The starting design was a 119-residue nanobody set against the helices and loops of a tRNA (guanine-N(7)-)-methyltransferase from Pseudomonadota.

Target sequence: MEIGFGMGTSTAEIARSNLNKNYIAIEVHSPGVGNLLKLIQENKISNLKIIQHDAVEVLNSMIKNDSLDGIHIFFPDPWPKKRHHKRRLIQSNLLKLIAQKIKKSGYLHIATDWEDYAFWIIDLLDKEDLLQKMSDDFFKKPDYRPLTKYENRGIKLGYKVWDMIYRRI

Starting nanobody: QVKLEESGGGLVQAGRSLRLSCAASEHLSSFSAMGWFRQAPGKERESVAVIYSHRGITSYADSVKGRFTISRDNAKKTLYLQMNSLKPEDTAVYYCAARYPGVRDGWSWGQGTQVTVSS

A model of the two together, with the target as the first chain:
């Protein structure tokens, strides 16, 4: 499952490159949904489904506990101003819900290029009893996550993407 | 606005060790990250090692993992790079860098120190 797929370019690439897996992609933004539908049609993607709805409601009402192999949350809005931090997608209540929906030995993968948000996410993840850090190396990108245009330039300039990967225990 | 001054560079034989130091003009707690970068002749500047204020998380380039160690001494306002098992490929100008909290764009740079590794 991917939550907040934006324009869906990376989502489509992941699904095309992993035909042995089925993907559910969740977004509320109509232009993003429209773009991913176009990419699905153009690339004849058969292993990807879209849900245009609130991710919390989808997880609660449509996803059985212990059913997902993994959840991806890539580049959620960082809301860098302190007064906006309550708008951040990654909160303790969401992580608790996510952990219940991932089957044992499944994974949660969150990526961000905002270090202040990465610190926030790590602190929240480390408090979750059902989630365990898979690696202390947050800077090793898994092969299935495509490089972004921003990421290539940012890496050379010493701006890292944080790949936080936790196992459901 | 921070001033960063590197020292400890020089000529060293392959397989030996060198320790770089970087003196900062302000307390190291002012930064969200500090790091070492290097630039070999005709190449782009590349990240070597970064240390974050948050939990002391470190990042290393693959080419230096297990050989180089980044550390800091808050009391001395100094960042270090311990370089062990040096190779000719490590020859470069090494730069100290620091980044403030909440600023995504721009490292503050030192002037650089030359490290030359001879076979």
């Amino acid at each position: 499952m991917e939550i907040g797929f934006g324009m869906g370019t990376s989502t489509a690439e992941i699904a095309r490159s992993n035909l042995n897996k089925n993907y559910i992609a969740i977004e509320v933004h109509s232009p993003g949904v429209g773009n991913l539908l176009k990419l699905i049609q153009e690339n004849k993607i058969s292993n990807l489904k879209i849900i245009q709805h609130d991710a919390v409601e989808v997880l609660n009402s449509m996803i059985k506990n212990d059913s997902l192999d993994g959840i991806h949350i890539f580049f959620p809005d960082p809301w860098p101003k302190k007064r906006h931090h309550k708008r951040r997608l990654i909160q303790s209540n969401l992580l608790k819900l996510i952990a219940q929906k991932i089957k044992k030995s499944g994974y949660l993968h969150i990526a961000t290029d905002w270090e202040d948000y990465a610190f926030w996410i790590i602190d929240l993840l480390d408090k979750e009893d059902l989630l365990q850090k898979m690696s202390d190396d947050f800077f090793k990108k898994p092969d299935y996550r495509p490089l972004t245009k921003y990421e290539n330039r940012g890496i050379k300039l010493g701006y890292k993407v944080w790949d936080m990967i936790y196992r459901r225990i | 606005q921070v001033k960063l001054e590197e020292s400890g560079g020089g000529l060293v034989q392959a397989g030996r060790s060198l320790r770089l130091s970087c003196a900062a003009s302000e307390h190291l707690s002012s930064f969200s990250a500090m790091g070492w970068f290097r630039q070999a002749p005709g190449k782009e500047r590349e990240s070597v090692a970064v240390i974050y204020s948050h939990r002391g998380i470190t990042s290393y380039a693959d080419s230096v993992k297990g050989r180089f160690t980044i550390s800091r001494d808050n009391a001395k306002k100094t960042l270090y790079l311990q370089m062990n098992s040096l190779k000719p490929e490590d020859t470069a100008v090494y730069y100290c860098a620091a980044r403030y909290p909440g600023v995504r764009d721009g490292w503050s740079w030192g002037q650089g120190t030359q490290v030359t590794v001879s076979s």

Residues are numbered sequentially along each chain, not by an antibody scheme. All structures and effects on binding here were computed from a model of the interface, not measured.

The binder's CDR2 covered an aromatic patch formed by target Phe119, Phe138, Phe139 and Trp162, and reached the acidic Asp123 and Asp126 beside it. CDR3 met the target at Asp113 to Glu115 and at Leu157 to Tyr159. CDR1 and the framework added further contacts. Each candidate was built on the best design so far, called the reference, and compared with it.

The first candidate was S32K/Y52D/H54F/G106R. Binder Ser32 and Gly106 had hydrogen-bonded to target Glu115 and Tyr159, respectively. Binder Tyr52 lay on the aromatic patch, and His54 touched target Phe119 and bonded to Asp123. Carrying these mutations, the binder was predicted to attach far less firmly. It had no reliable pose, so no single change could be blamed, although an aspartate is generally a poor partner for a hydrophobic patch.

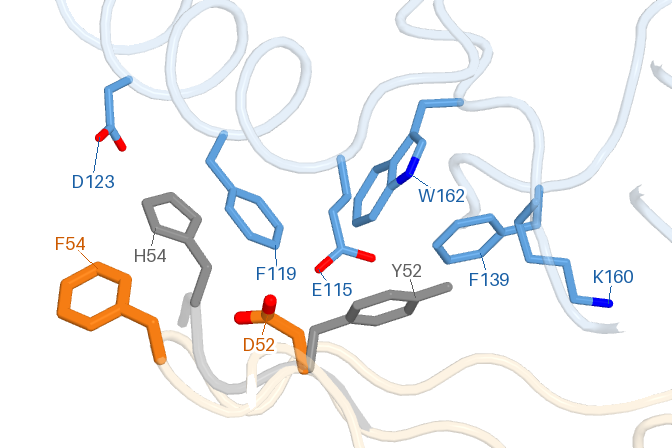
Y52D and H54F overlaid on the earlier pose near target Phe119, Asp123, Phe139 and Trp162, with old side chains gray, new ones orange and target residues blue. These views use one predicted model apiece and draw its polar contacts as dashes; the discussion ignores those that don't recur across predictions.

H54Y changed only the histidine that met target Phe119 and Asp123. This binder was expected to bind more avidly than the start, and it became the reference. The tyrosine kept a hydrogen bond to target Asp123, added one to the Phe119 backbone, and rested against Phe119, Ile122 and Asp123. Its longer ring probably covered more of the helix while still offering a polar tip. The binder's framework also gained contacts with target Arg153, Lys156 and Leu157.

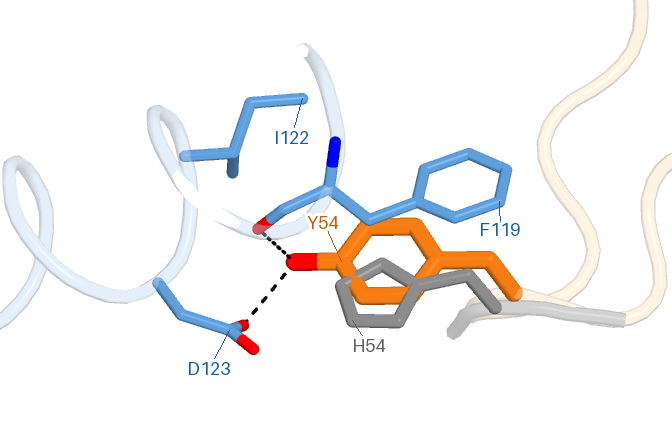
H54Y beside target Phe119, Ile122 and Asp123.

Y52R/Y54L/T58S/D105Y replaced that new tyrosine along with binder Tyr52, which lay against target Phe139 and Trp162. Binder Thr58 had grazed target Phe139, and binder Asp105 had made a backbone hydrogen bond to target Tyr159. The prediction was a far weaker hit than the reference. No dependable pose emerged. Removing both tyrosines is a plausible cause, but the mutations were not separated.

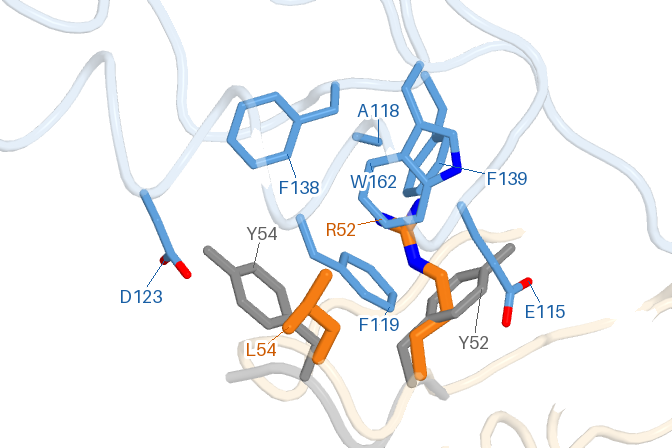
Y52R and Y54L overlaid on the earlier pose, near target Phe119, Asp123, Phe139 and Trp162.

Y54N put a small amide in place of the ring spanning target Phe119, Ile122 and Asp123. Modelled binding deteriorated sharply versus the reference. The asparagine reached only target Phe119, and binder Trp107 lost its contact with target Gly158. Polarity alone seemed insufficient here without the size to lie along the helix.

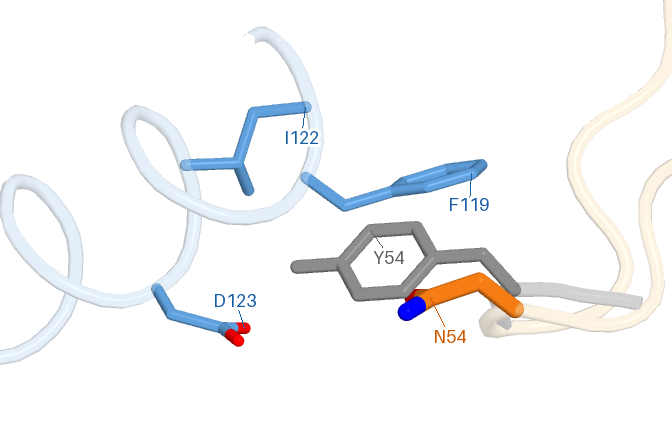
Y54N with target Phe119, Ile122 and Asp123.

In A33V/S53N/P101I/D105E, binder Ala33, Ser53 and Pro101 had no lasting contact with the target, while Asp105 had its backbone bond to target Tyr159. With these mutations, the binder was predicted to attach more firmly, and all four were carried forward. The new Val33 only brushed target Glu115, the new Glu105 only brushed target Tyr159, and the other two remained out of steady contact. Binder Lys65 even lost its salt bridge to target Asp137. The contacts did not explain the gain.

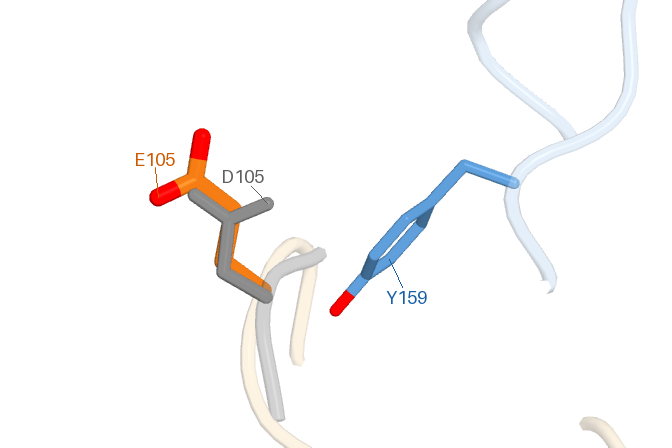
D105E next to target Tyr159.

S30R altered a CDR1 serine that had no regular partner on the target. The resulting binder was expected to bind about as avidly as the reference, which stayed in place. The arginine found no partner either, suggesting that this position lay too far from the interface to matter much.

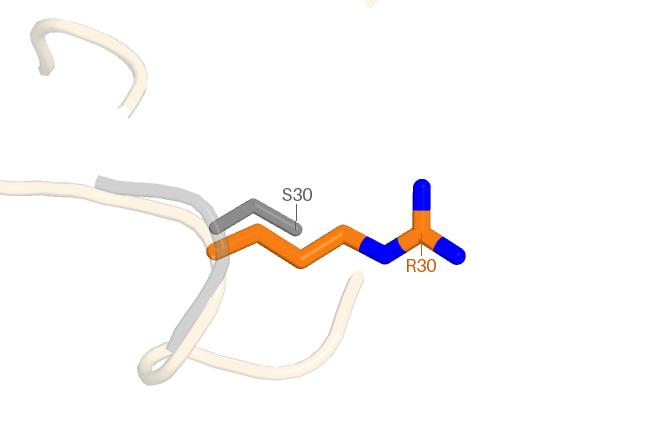
S30R, with no target residue near enough to be drawn.

Y54M exchanged the tyrosine that lay along the target's helix and bonded to its Asp123. The candidate was computed to be a weaker hit than the reference. Methionine still leaned on target Phe119 and Asp123, but lost Ile122 and the hydrogen bond. A new backbone bond from binder Gly102 to target Asp116 did not make up the difference. Hydrophobic bulk apparently did only part of tyrosine's job.

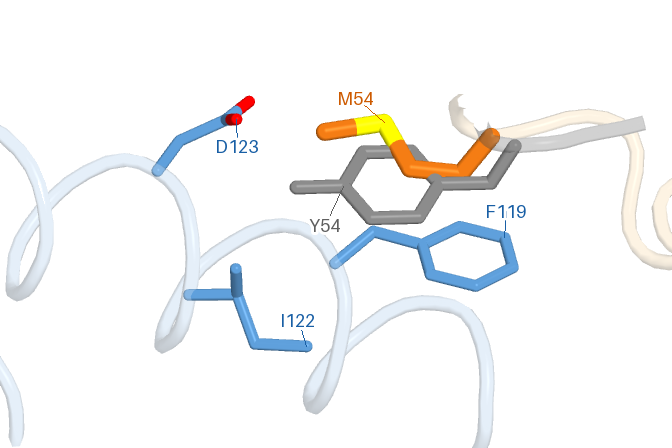
Y54M against target Phe119, Ile122 and Asp123.

V33N/R55H/R99N/R104F changed a valine at the edge of target Glu115 and three arginines. Binder Arg55 had formed salt bridges with target Asp123 and Asp126, binder Arg99 with target Glu115, and binder Arg104 with target Asp113. Predicted binding fell far below the reference, and the nanobody could not be placed with confidence. Taking so much positive charge away from an acidic surface was the likely reason.

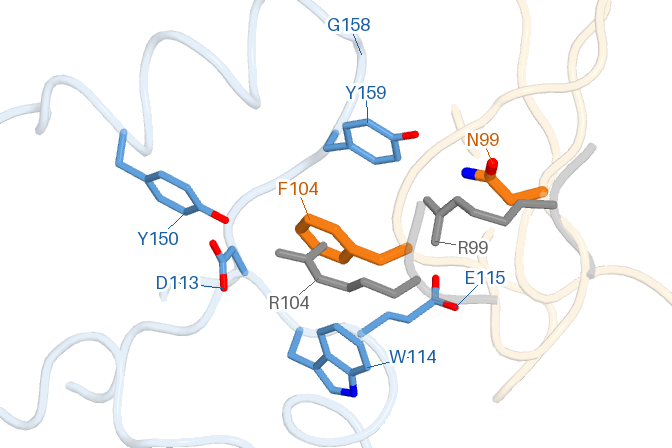
R104F and R99N near target Asp113, Trp114, Glu115 and Tyr159.

W107P replaced the CDR3 tryptophan that hydrogen-bonded to the backbone of target Leu157 and lay over Gly158. Carrying proline, the binder was predicted to attach far less firmly, and its pose became uncertain. A glycine leaves backbone exposed for a flat ring to cover. Proline offers neither a broad face nor a hydrogen-bond donor, and it may also have distorted the loop.

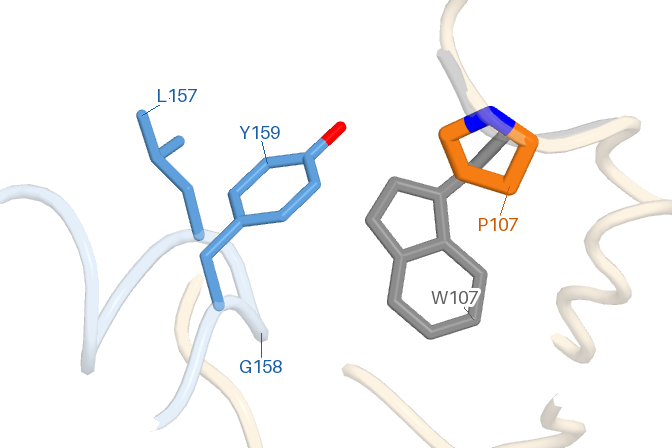
W107P overlaid on the earlier pose, with target Leu157, Gly158 and Tyr159.

R55I swapped out the arginine that paired with target Asp123 and Asp126 while sitting near the positively charged Lys133. This binder was expected to bind far less avidly than the reference. There was no trustworthy pose to inspect, but the salt bridges were probably worth much more than any relief from the neighbouring like charge.

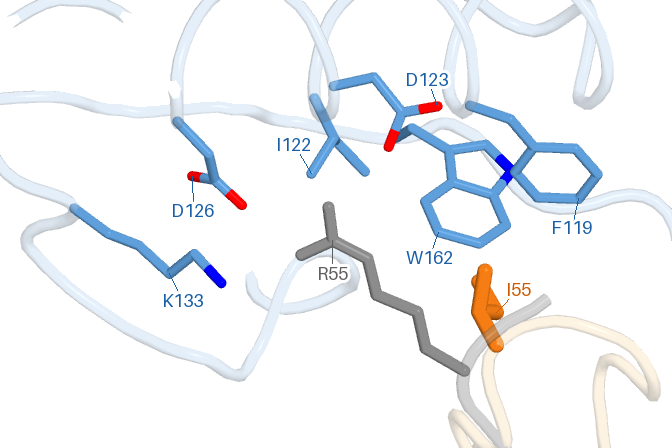
R55I overlaid on the earlier pose, near target Asp123, Asp126 and Lys133.

R99N, now on its own, changed the arginine that paired with target Glu115 and rested on Tyr159. It came out as a far weaker predicted hit than the reference, with no settled pose. Asparagine is short and neutral, so it presumably could replace neither the charge pairing nor the long side chain against the target's ring.

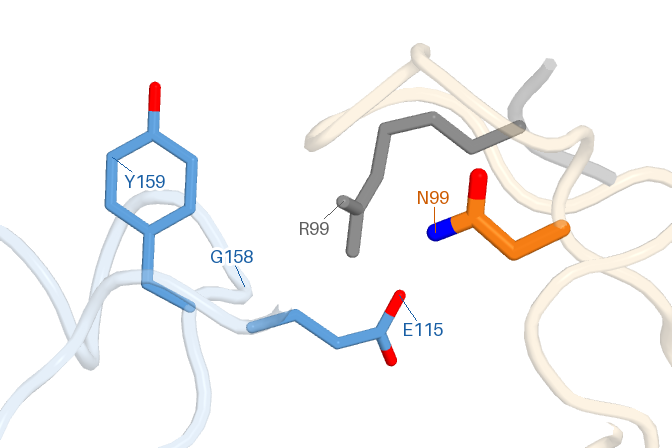
R99N with target Glu115, Gly158 and Tyr159.

R55K offered a different positive group to target Asp123 and Asp126, both partners of the arginine. Computed binding deteriorated versus the reference. Lysine kept the salt bridge to target Asp126 alone, while binder Gly102 picked up a backbone bond to target Asp116. Together with the isoleucine result, this suggested that charge mattered, and that arginine's broad, forked tip helped further by engaging both acids.

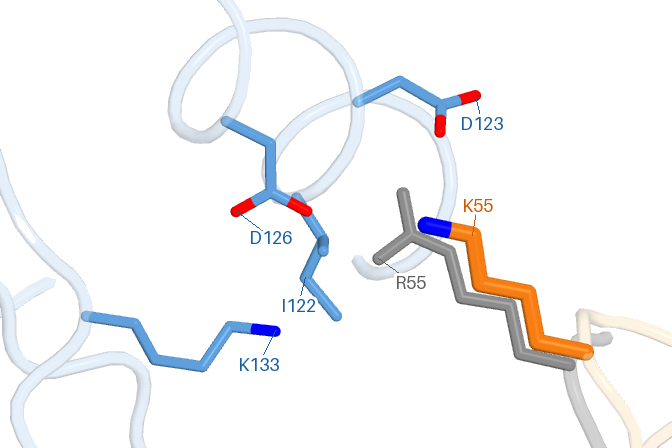
R55K among target Ile122, Asp123, Asp126 and Lys133.

E105L replaced a CDR3 glutamate that only skimmed target Tyr159. With leucine there, the binder was predicted to attach about as firmly, and the reference was kept. Leucine did settle against the target's ring, but the extra contact seemed to bring no net benefit.

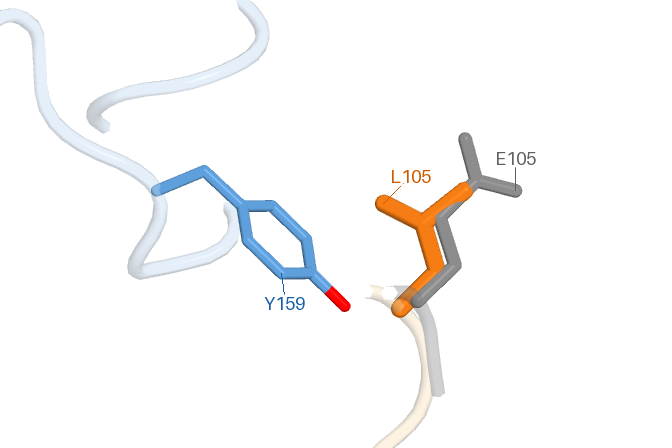
E105L beside target Tyr159.

I57F enlarged the isoleucine nestled among target Phe138, Phe139 and Trp162. The binder was expected to bind less avidly than the reference. The new ring touched target Phe138 and Trp162 but not Phe139, and binder Tyr52 lost contact with target Phe119. A compact, branched side chain probably fitted this spot better, even though its surroundings were aromatic.

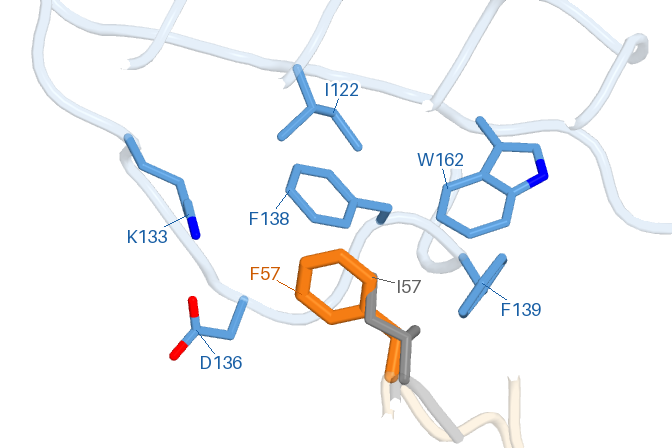
I57F with target Phe138, Phe139 and Trp162.

Y52M/S59W/R99W/E105F involved both CDR2 and CDR3. Binder Tyr52 had contacted target Glu115, Phe119, Phe139 and Trp162, and binder Ser59 had touched target Phe139. Binder Arg99 had engaged target Glu115 and Tyr159, with binder Glu105 at the fringe of that ring. The model gave a far weaker hit than the reference and no credible pose. Losing Arg99 may have been enough, given R99N, though the other changes could have contributed.

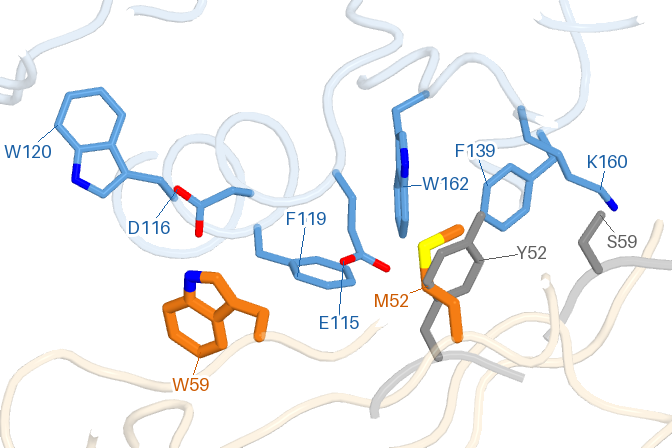
Y52M and S59W near target Glu115, Phe119, Phe139, Lys160 and Trp162.

W107K put a flexible, charged side chain where tryptophan had met target Leu157 and Gly158. Predicted binding declined versus the reference. The lysine made no stable contact, binder Phe37 came away from those same target residues, and binder Ser47 lost its backbone bond to target Lys156. Binder Arg104 and Glu105 gained contacts with target Tyr159, without fully compensating. The tryptophan may therefore have helped seat the neighbouring framework as well.

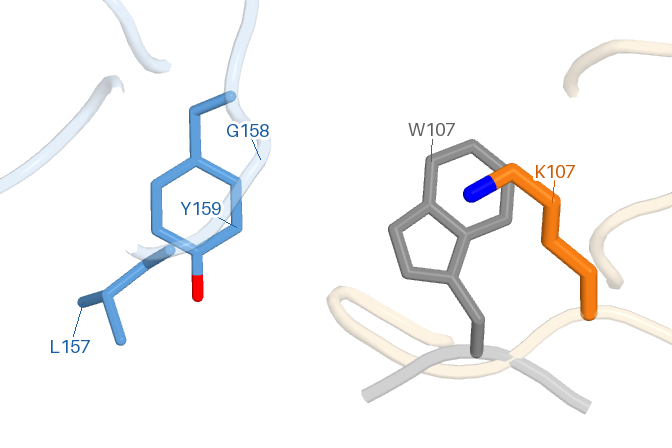
W107K by target Leu157, Gly158 and Tyr159.

V50I added one carbon to a CDR2 valine that just reached target Lys160. Carrying isoleucine, the binder was predicted to attach more firmly, and it became the reference. The longer side chain packed against target Lys160, and binder Ser59 gained a hydrogen bond to the same lysine. Isoleucine likely filled a small gap and steadied that flexible side chain.

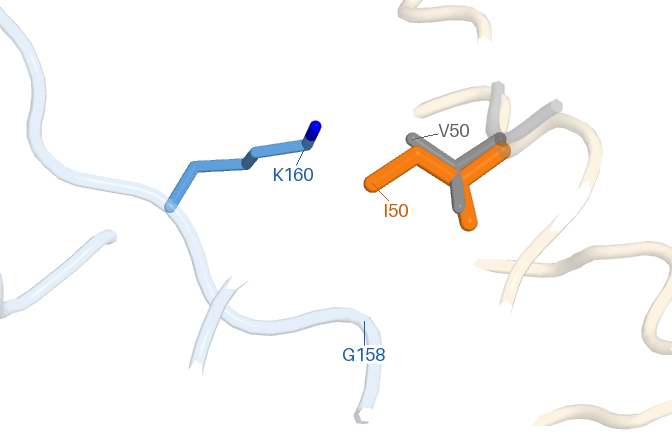
V50I with target Gly158 and Lys160.

That candidate was the best overall. It carried A33V/V50I/S53N/H54Y/P101I/D105E, had a confidently modelled interface, and was predicted to bind far better than the start.

Final nanobody: QVKLEESGGGLVQAGRSLRLSCAASEHLSSFSVMGWFRQAPGKERESVAIIYNYRGITSYADSVKGRFTISRDNAKKTLYLQMNSLKPEDTAVYYCAARYIGVREGWSWGQGTQVTVSS

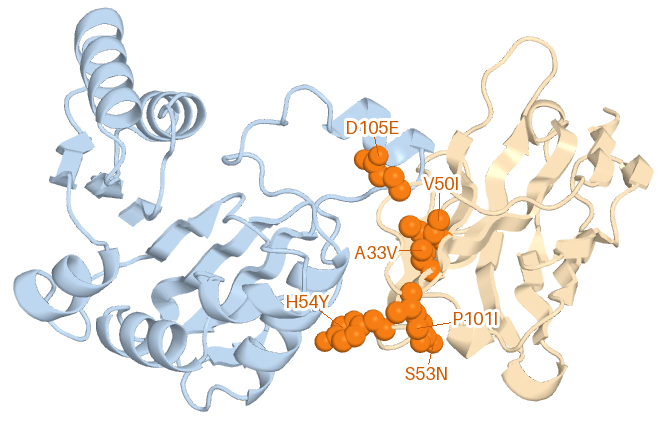
The whole final complex, with the target pale blue, the binder pale orange and side chains that differ from the start as orange spheres.

Against this target, the predictions favor a CDR2 that combines close hydrophobic fit with well-placed polar groups. Binder Tyr52 and a compact Ile57 cover the aromatic patch, and Ile50 reaches target Lys160. Position 54 did best with tyrosine, which both lies along the target's helix and hydrogen-bonds to its Asp123. The acidic residues call for arginine, at binder position 55 for target Asp123 and Asp126, and at binder position 99 for target Glu115. Binder Trp107, alongside framework Phe37, covers target Leu157 and Gly158. Binder Tyr52, Arg104 and Gly106 all sit in the interface, but they were changed only in combination, so their individual importance is less certain.

The predictions argue against a smaller side chain at binder position 54, a bulky ring at 57, proline or lysine at 107, and removing the charge at 55 or 99. Even lysine fell short at 55. The substitutions S30R and E105L made little difference, which suggests more freedom at the margins of the interface than at its center.